The target is a RelE/ParE family toxin of a type II toxin-antitoxin system from Hyphomicrobiales: MRGEVPRKVSVVFYRTAGGAEVVLDWIRGLDDADRGAIGQDLMRVQYRWPVGMPLCKPLGHGLWEVRVALPNRRIARLLFSVRGGKILVLHGFVKKTQKTPADELTLARRRDKEFGIEEDEGKEDGK

The starting binder is a nanobody, numbered sequentially rather than by an antibody scheme: QVQLVESGGGLVQPRGSLRLSCAASGFTISDWNMSWYRQAPGKEREMVSTIFDFDFITNYSDSVKGRFTISRDNAKNTVYLHMNSLKPEDTAVYYCNAFLNGSSPWGQGTQVTVSS

Folding the sequences together gives this model.
């Protein structure tokens, strides 16, 4: 029985209407240790979804946060939603604060709304 | 039925180069995270590099960073490890593995020996 392929939810990253990969570019600009830690925790979400605390925190309205421990007691926070059976990473930032800043949450919600409209595959919108 | 077969190892001089291959069957590598590990005699198996299934994101251990490059060829369902500037400390059996924390079955590995 060992050797079967495990279940996994795909990760995709928000891009602007112009095609800019703003989230991936942010990740690519991090140093190697931070980028690796983010990759590993996104992988854990991929295999464990749906999953709650402590790995993923619900933020309301279909938004979630994965908190990634980084070196030097920093925390990366990646805001995501699940759409079309995929994890859509909407925004990422590095802060020490316990609360998700309102500006970051507002940005992620806007991006989620844009993606949901664009990624509607006709299941609900016959246009 | 997941199988991973490593190849491409050998004896190489210091500062030499070598390319390892990992042929996968039973799953599509482009849909999964793939890793290289190594185990030197008397040491625990350690992660060397990972290529994540999301875009170009890769990870390297500090000991190989800048010298090794992980890549994949989806048409051949094969992952590579291109190793440059090899050192005696890189001598080990190299394994590829997949999924969360390398949870696929292990293959036989491929021996890399860097002469001192």
């Amino acid at each position: 029985m060992r050797g079967e392929v495990p279940r996994k939810v795909s990760v995709v990253f928000y891009r602007t209407a112009g095609g800019a990969e703003v989230v991936l570019d942010w990740i690519r600009g991090l140093d190697d240790a931070d980028r690796g830690a983010i990759g590993q925790d996104l992988m854990r979400v991929q295999y464990r979804w749906p999953v709650g605390m402590p790995l993923c925190k619900p933020l309301g309205h279909g938004l979630w946060e994965v908190r990634v421990a980084l070196p030097n007691r920093r925390i990366a926070r990646l805001l995501f939603s699940v759409r079309g059976g995929k994890i859509l990473v909407l925004h990422g930032f590095v802060k020490k604060t316990q609360k998700t800043p309102a500006d970051e949450l507002t940005l992620a919600r806007r991006r989620d709304k844009e993606f949901g409209i664009e990624e509607d595959e006709g299941k609900e919108d016959g246009k | 039925q997941v199988q991973l077969v490593e190849s491409g190892g050998g004896l190489v001089q210091p500062r030499g180069s070598l390319r390892l291959s990992c042929a996968a069957s039973g799953f599509t590598i482009s849909d999964w995270n793939m890793s290289w590990y190594r185990q030197a005699p008397g040491k625990e198996r350690e992660m060397v590099s990972t290529i994540f299934d999301f875009d170009f994101i890769t990870n390297y251990s500090d000991s190989v960073k800048g010298r090794f490059t992980i890549s994949r060829d989806n048409a051949k369902n094969t992952v590579y490890l291109h190793m440059n500037s090899l050192k005696p400390e890189d001598t080990a059996v190299y394994y590829c593995n997949a999924f969360l924390n390398g949870s696929s079955p292990w293959g036989q590995g491929t021996q890399v020996t860097v002469s001192s």

The site is a largely helical face of the toxin, from Leu24 to Tyr47, bordered by the strand residues Val11 and Phe13 and an N-terminal loop carrying Pro6 and Lys8. All structures and binding effects here come from calculation, not experiment. Each mutant is made from the running best, initially the starting nanobody, and compared with it.

The first mutant changes Asn59 to Asp in CDR2, where the asparagine rests against target Gly36. The effect is computed to be neutral. Aspartate keeps that contact and adds a hydrogen bond to target Gln40, perhaps gaining no more than it costs to strip water from its charge. Asn59 stays.

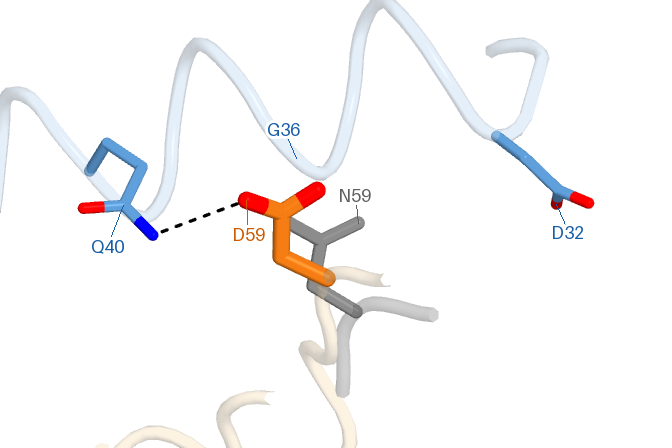
Asn59 to Asp near target Asp32, Gly36 and Gln40, with the old side chain gray, the new one orange and target residues blue. Each close-up shows one of several predicted models, with close polar atoms joined by dashes; a bond that most other predictions lack is treated as absent in the text.

In CDR3, Pro105 lies against target Gly3. Changing Pro105 to Phe is computed to be unfavorable, and the mutant has no reliable binding pose. The larger ring may fit poorly, or the loop may need proline's stiffness. Proline is kept.

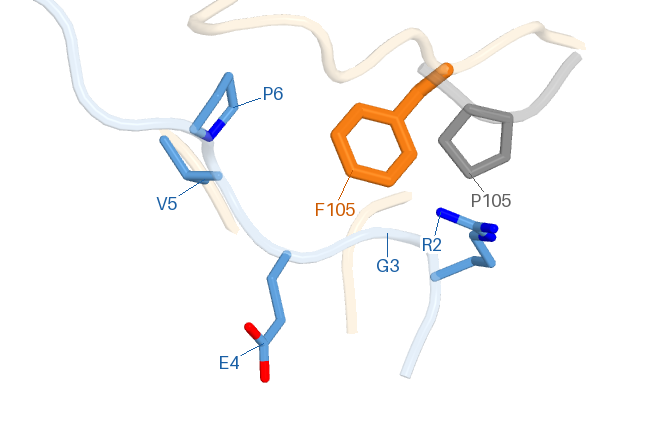
Pro105 to Phe, overlaid on the earlier pose, beside target residues Arg2 through Pro6.

Phe52 of CDR2 covers target Gly39, Gln40 and Met43. Mutating Phe52 to Gly is computed to be neutral. Glycine only grazes Met43, but the binder shifts: its Thr50 reaches target Met43, Phe54 reaches Leu24 and Phe56 reaches Phe13, while its Val2 leaves target Gly3. The new packing may offset the missing ring. The mutation is not adopted.

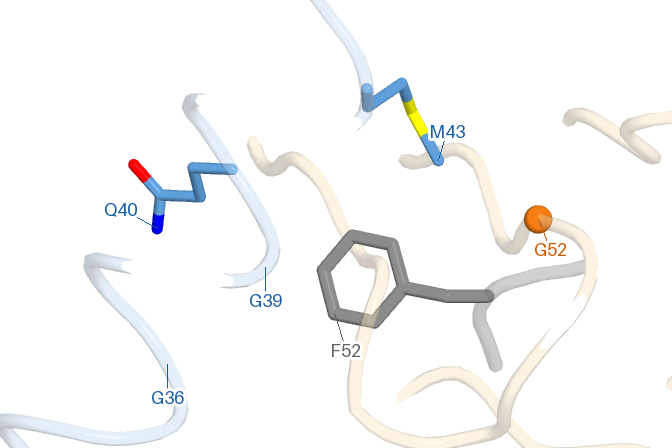
Phe52 to Gly, with target Gly36, Gly39, Gln40 and Met43.

Over the same patch, the next mutant changes Phe52 to Asn. This is computed to be unfavorable, with no dependable pose. Since glycine is tolerated, lost bulk alone cannot explain it; a polar amide may be poorly satisfied against this surface. Phe52 remains.

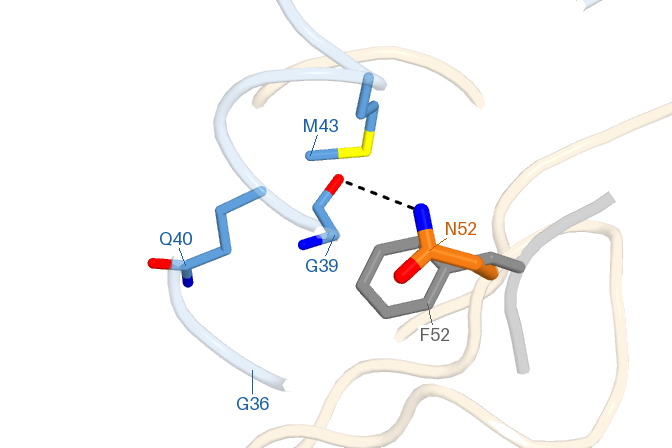
Phe52 to Asn, with target Gly36, Gly39, Gln40 and Met43.

Three mutations now come together: Phe27 to Leu, Phe54 to Tyr and Phe99 to Tyr. Phe27 of CDR1 brushes target Val5, Phe54 of CDR2 nestles among target Val11, Phe13, Gly39, Leu42 and Gln46, and Phe99 of CDR3 contacts target Val5, Pro6 and Tyr47. The set is computed to be unfavorable and is dropped, its pose uncertain. A hydroxyl could be awkward in the mostly nonpolar pocket around position 54, but no single mutation can be blamed.

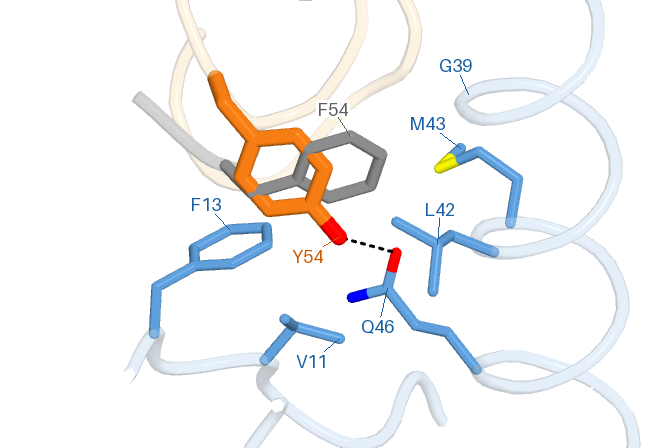
Phe54 to Tyr among target Val11, Phe13, Gly39, Leu42, Met43 and Gln46.

Ile29 to Val shortens a CDR1 side chain that has no lasting contact with the target. The mutation is computed to be strongly favorable, and this mutant becomes the running best. Valine makes no steady contact either, yet the pose shifts. Binder Phe99 trades target Pro6 for Met43 and gains a backbone hydrogen bond to Tyr47, while binder Val2 releases target Gly3. The effect is presumably indirect, perhaps through the way CDR1 settles.

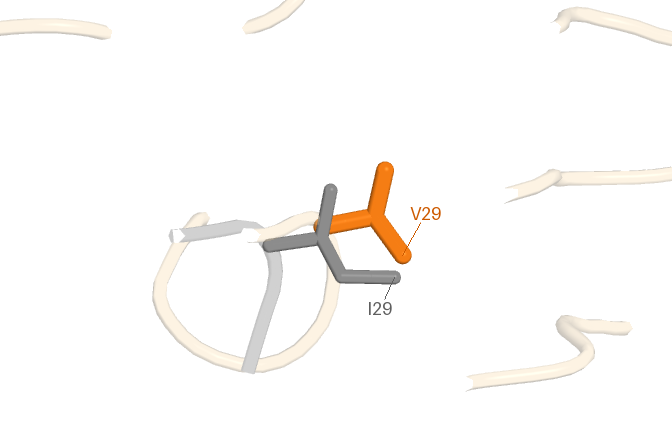
Ile29 to Val, with no target residue close enough to be drawn.

Trp32, also in CDR1, leans on target Lys8 and Tyr47. Changing Trp32 to Tyr is computed to be unfavorable. Tyrosine only skims Lys8 and misses Tyr47, and binder Asp55 loses its salt bridge to target Arg28. The broader indole probably spans this surface better, and it is retained.

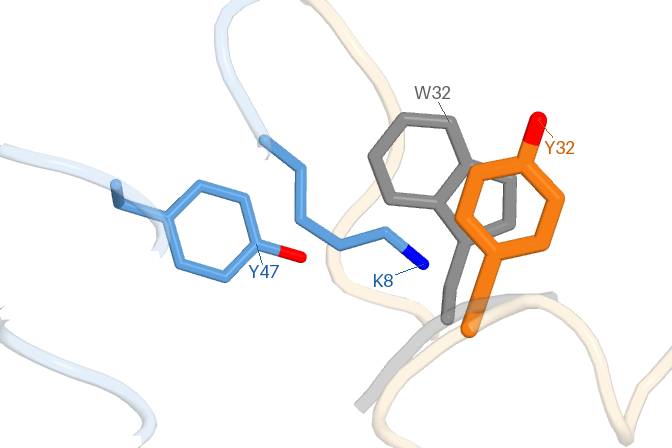
Trp32 to Tyr, with target Lys8 and Tyr47.

A CDR2 mutant combines Phe52 to Ala, Asp53 to Asn and Asp55 to Ser. Phe52 covers target Gly39, Gln40 and Met43; Asp53 forms a salt bridge with target Lys8 and a hydrogen bond with Gln46; Asp55 touches target Leu24 and pairs with Arg28. The result is computed to be strongly unfavorable, and no trustworthy pose emerges. Removing both charges along with the ring may leave the loop too little grip. None is carried forward.

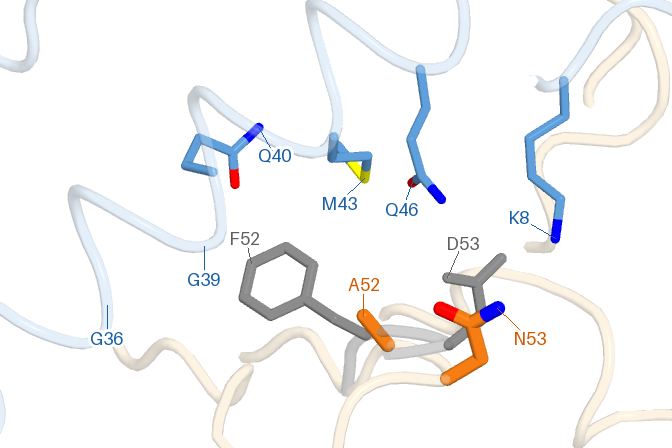
Asp53 to Asn and Phe52 to Ala, overlaid on the earlier pose, with target Lys8, Gly36, Gly39, Gln40, Met43 and Gln46.

Next comes Phe99 to Arg, replacing a ring that sits against target Met43 and Tyr47 while its backbone bonds to Tyr47. This is computed to be strongly unfavorable, leaving the pose unresolved. In this sequence context, a flexible, charged side chain may be a poor substitute for aromatic packing. The running best is unchanged.

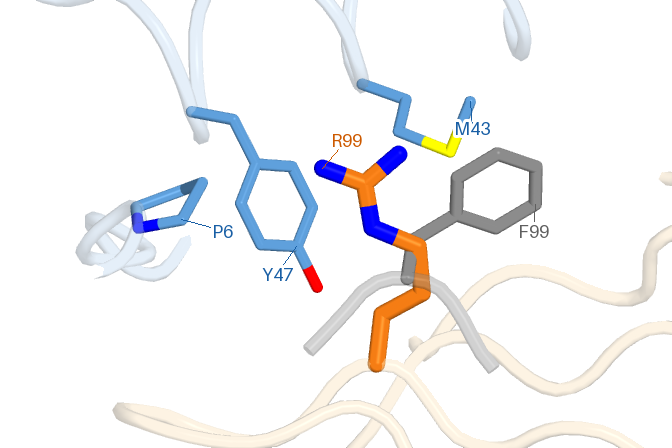
Phe99 to Arg, with target Pro6, Met43 and Tyr47.

Another mutant pairs Asn33 to Tyr in CDR1 with Asn101 to His in CDR3. Asn33 touches target Met43 and hydrogen bonds to Gln46 and Tyr47, while Asn101 touches target Pro6 and bonds to the Lys8 backbone. The pair is computed to be strongly unfavorable and is discarded. No convincing pose is found; either ring might crowd a space that suits a small residue.

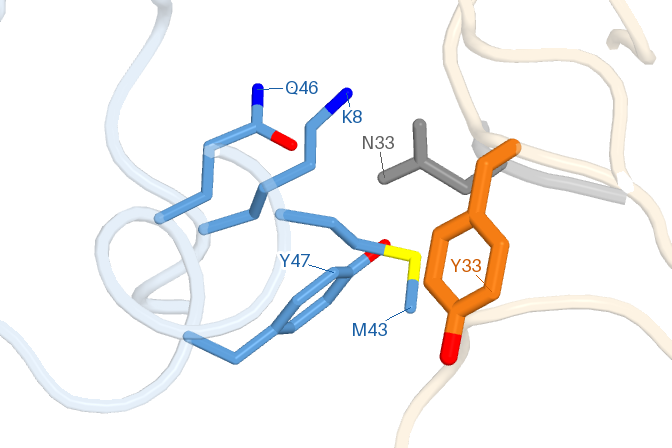
Asn33 to Tyr, overlaid on the earlier pose, with target Lys8, Met43, Gln46 and Tyr47.

Asp53 to Leu replaces the carboxylate that engages target Lys8 and Gln46 with a hydrocarbon of similar size. This is computed to be strongly unfavorable, again without a reliable pose. Leucine can form neither the salt bridge nor the hydrogen bond, which suggests that the polar chemistry matters here. Asp53 stays.

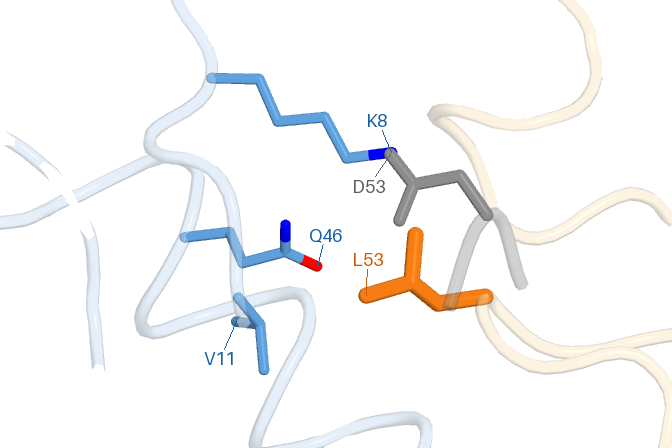
Asp53 to Leu, with target Lys8, Val11 and Gln46.

The following mutant joins Asp55 to Gly with Phe99 to Arg. Asp55 contacts target Leu24 and Arg28, and Phe99 contacts target Met43 and Tyr47. Together the mutations are computed to be favorable, giving a new running best. Gly55 bonds to Arg28 through its backbone, and Arg99 lies along Tyr47, keeping the backbone hydrogen bond. Because arginine alone fares so badly, Gly55 makes the difference in this background, possibly by letting CDR2 bend more freely. The contacts do not explain the coupling, and glycine alone is untested.

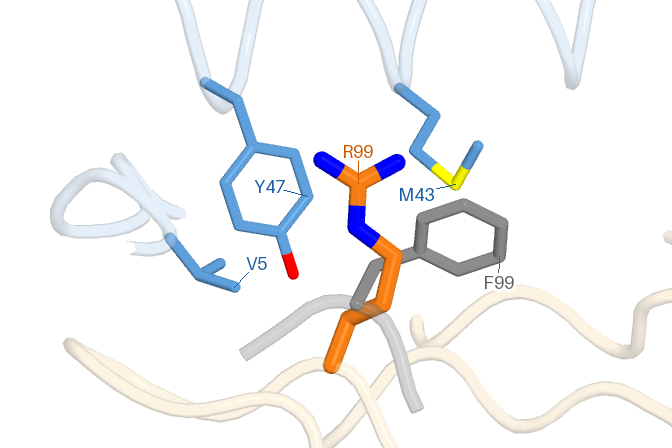
Phe99 to Arg, with target Val5, Met43 and Tyr47.

Asn33 to Pro, Phe56 to Asp and Ile57 to Leu are then made together. Asn33 contacts target Met43, Gln46 and Tyr47; in CDR2, Phe56 grazes target Arg28 and Ile57 rests on target Ile27 and Arg35. The combination is computed to be favorable and becomes the running best. Pro33 holds Met43 without the former hydrogen bonds, Asp56 has no steady partner, and Leu57 keeps isoleucine's contacts. As the pose shifts, binder Trp32 gains target Pro6 and Tyr47, and the backbone of binder Thr58 bonds to target Arg35, though Phe52 leaves target Gln40 and Met43. Better seating of the loops may be responsible, but the credit cannot be divided.

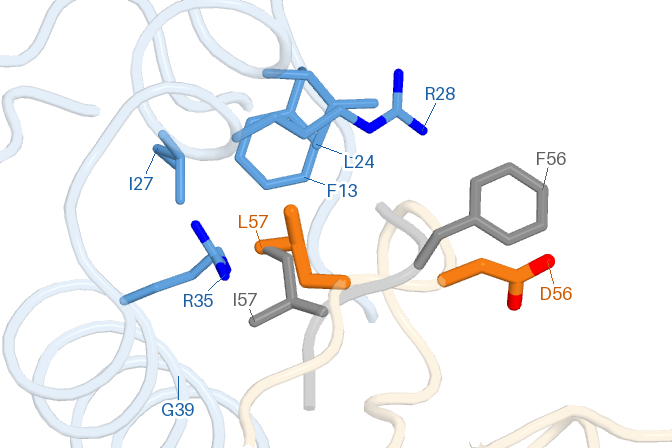
Ile57 to Leu and Phe56 to Asp, with target Phe13, Leu24, Ile27, Arg28, Arg35 and Gly39.

A further mutant carries Pro33 to Ile, Asn101 to Gln and Ser103 to Ile. Pro33 touches target Met43, Asn101 now lies against target Tyr47 and bonds to the target backbone at Arg7 and Tyr47, and Ser103 of CDR3 has no regular contact. This is computed to be strongly unfavorable and is rejected. The nanobody takes a different pose, with Ile33 on target Gln40 and Arg44, Gln101 on target Pro54 and Leu55, and Ile103 just reaching target Ala69. The larger side chains may not fit the previous arrangement.

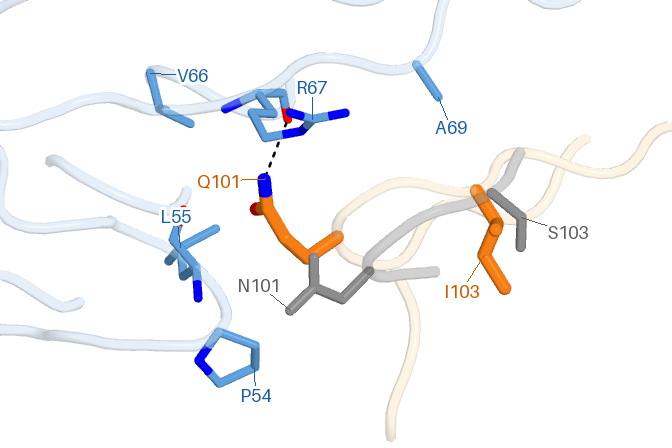
Asn101 to Gln and Ser103 to Ile, with the old binder overlaid on the new pose, near target Pro54, Leu55, Val66, Arg67 and Ala69.

Asp31 to Glu, Phe52 to Leu and Arg99 to Ile alter all three CDRs. Asp31 makes a backbone hydrogen bond to target Lys8, Phe52 covers target Gly39, and Arg99 touches target Met43 and bonds to Tyr47. The mutant is computed to be unfavorable and is set aside. Both backbone bonds survive, Leu52 adds Met43 and Ile99 packs against Tyr47. However, a shift pulls binder Trp32 off target Pro6 and Tyr47, and Phe54 off Gly39, which may outweigh the gains.

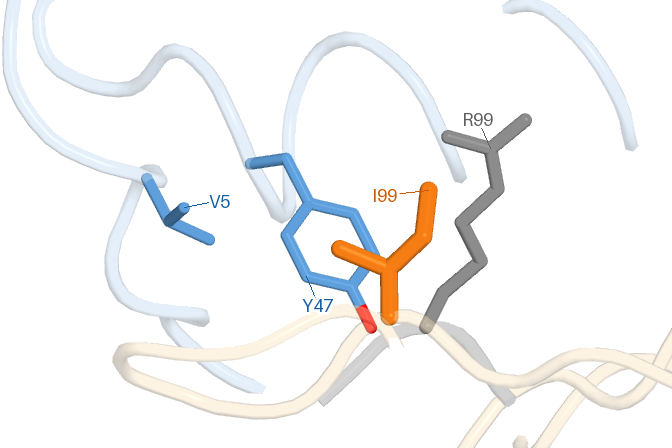
Arg99 to Ile, with the old binder overlaid on the new pose, beside target Val5 and Tyr47.

Phe52 to His is combined with Asn101 to Thr, changing the ring over target Gly39 and the amide that bonds to target Arg7 and Tyr47. This too is computed to be unfavorable. His52 touches Gly39 and Met43, but Thr101 only meets target Pro6. Binder Thr58 and Tyr60 also lose backbone bonds to target Arg35 and Asp32, respectively. The thinner hydrogen bonding is a plausible cause, and neither mutation is kept.

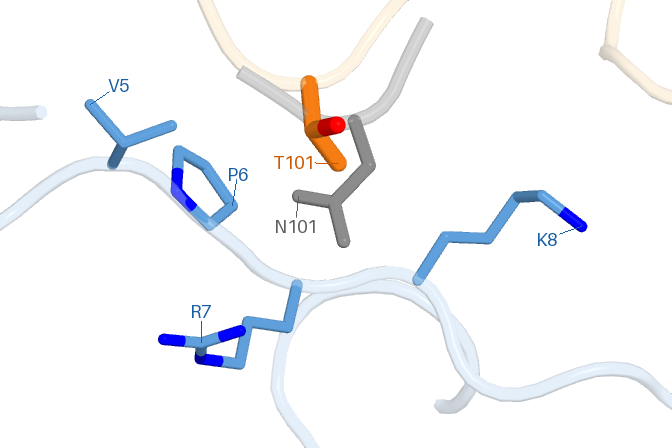
Asn101 to Thr, with the old binder overlaid on the new pose, beside target Val5, Pro6, Arg7 and Lys8.

The overall best carries Val29, Pro33, Gly55, Asp56, Leu57 and Arg99. It is computed to be much more favorable than the start, with a confidently modelled interface: QVQLVESGGGLVQPRGSLRLSCAASGFTVSDWPMSWYRQAPGKEREMVSTIFDFGDLTNYSDSVKGRFTISRDNAKNTVYLHMNSLKPEDTAVYYCNARLNGSSPWGQGTQVTVSS

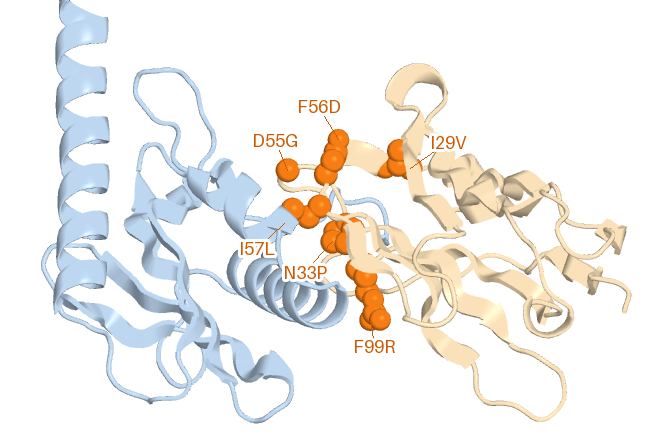
The final complex, with the target pale blue, the binder pale orange and the side chains that differ from the start as orange spheres.

For this target, the predictions favor an acidic binder residue at 53 facing target Lys8 and Gln46, and a broad aromatic at 32 across target Pro6, Lys8 and Tyr47. The favored designs keep Phe54 in the pocket of target Val11, Phe13 and Leu42, an aliphatic residue at 57 on target Ile27 and Arg35, and compact residues at 33 and 101, with Asn101 bonding to the target backbone, although these positions were only varied in combinations. Backbone hydrogen bonds from binder positions 31, 55, 58, 60 and 99 complete the interface, and valine at 29 helps without touching the target. The predictions argue against leucine at 53, tyrosine at 32, asparagine at 52, phenylalanine at 105, and arginine at 99 unless Gly55 accompanies it.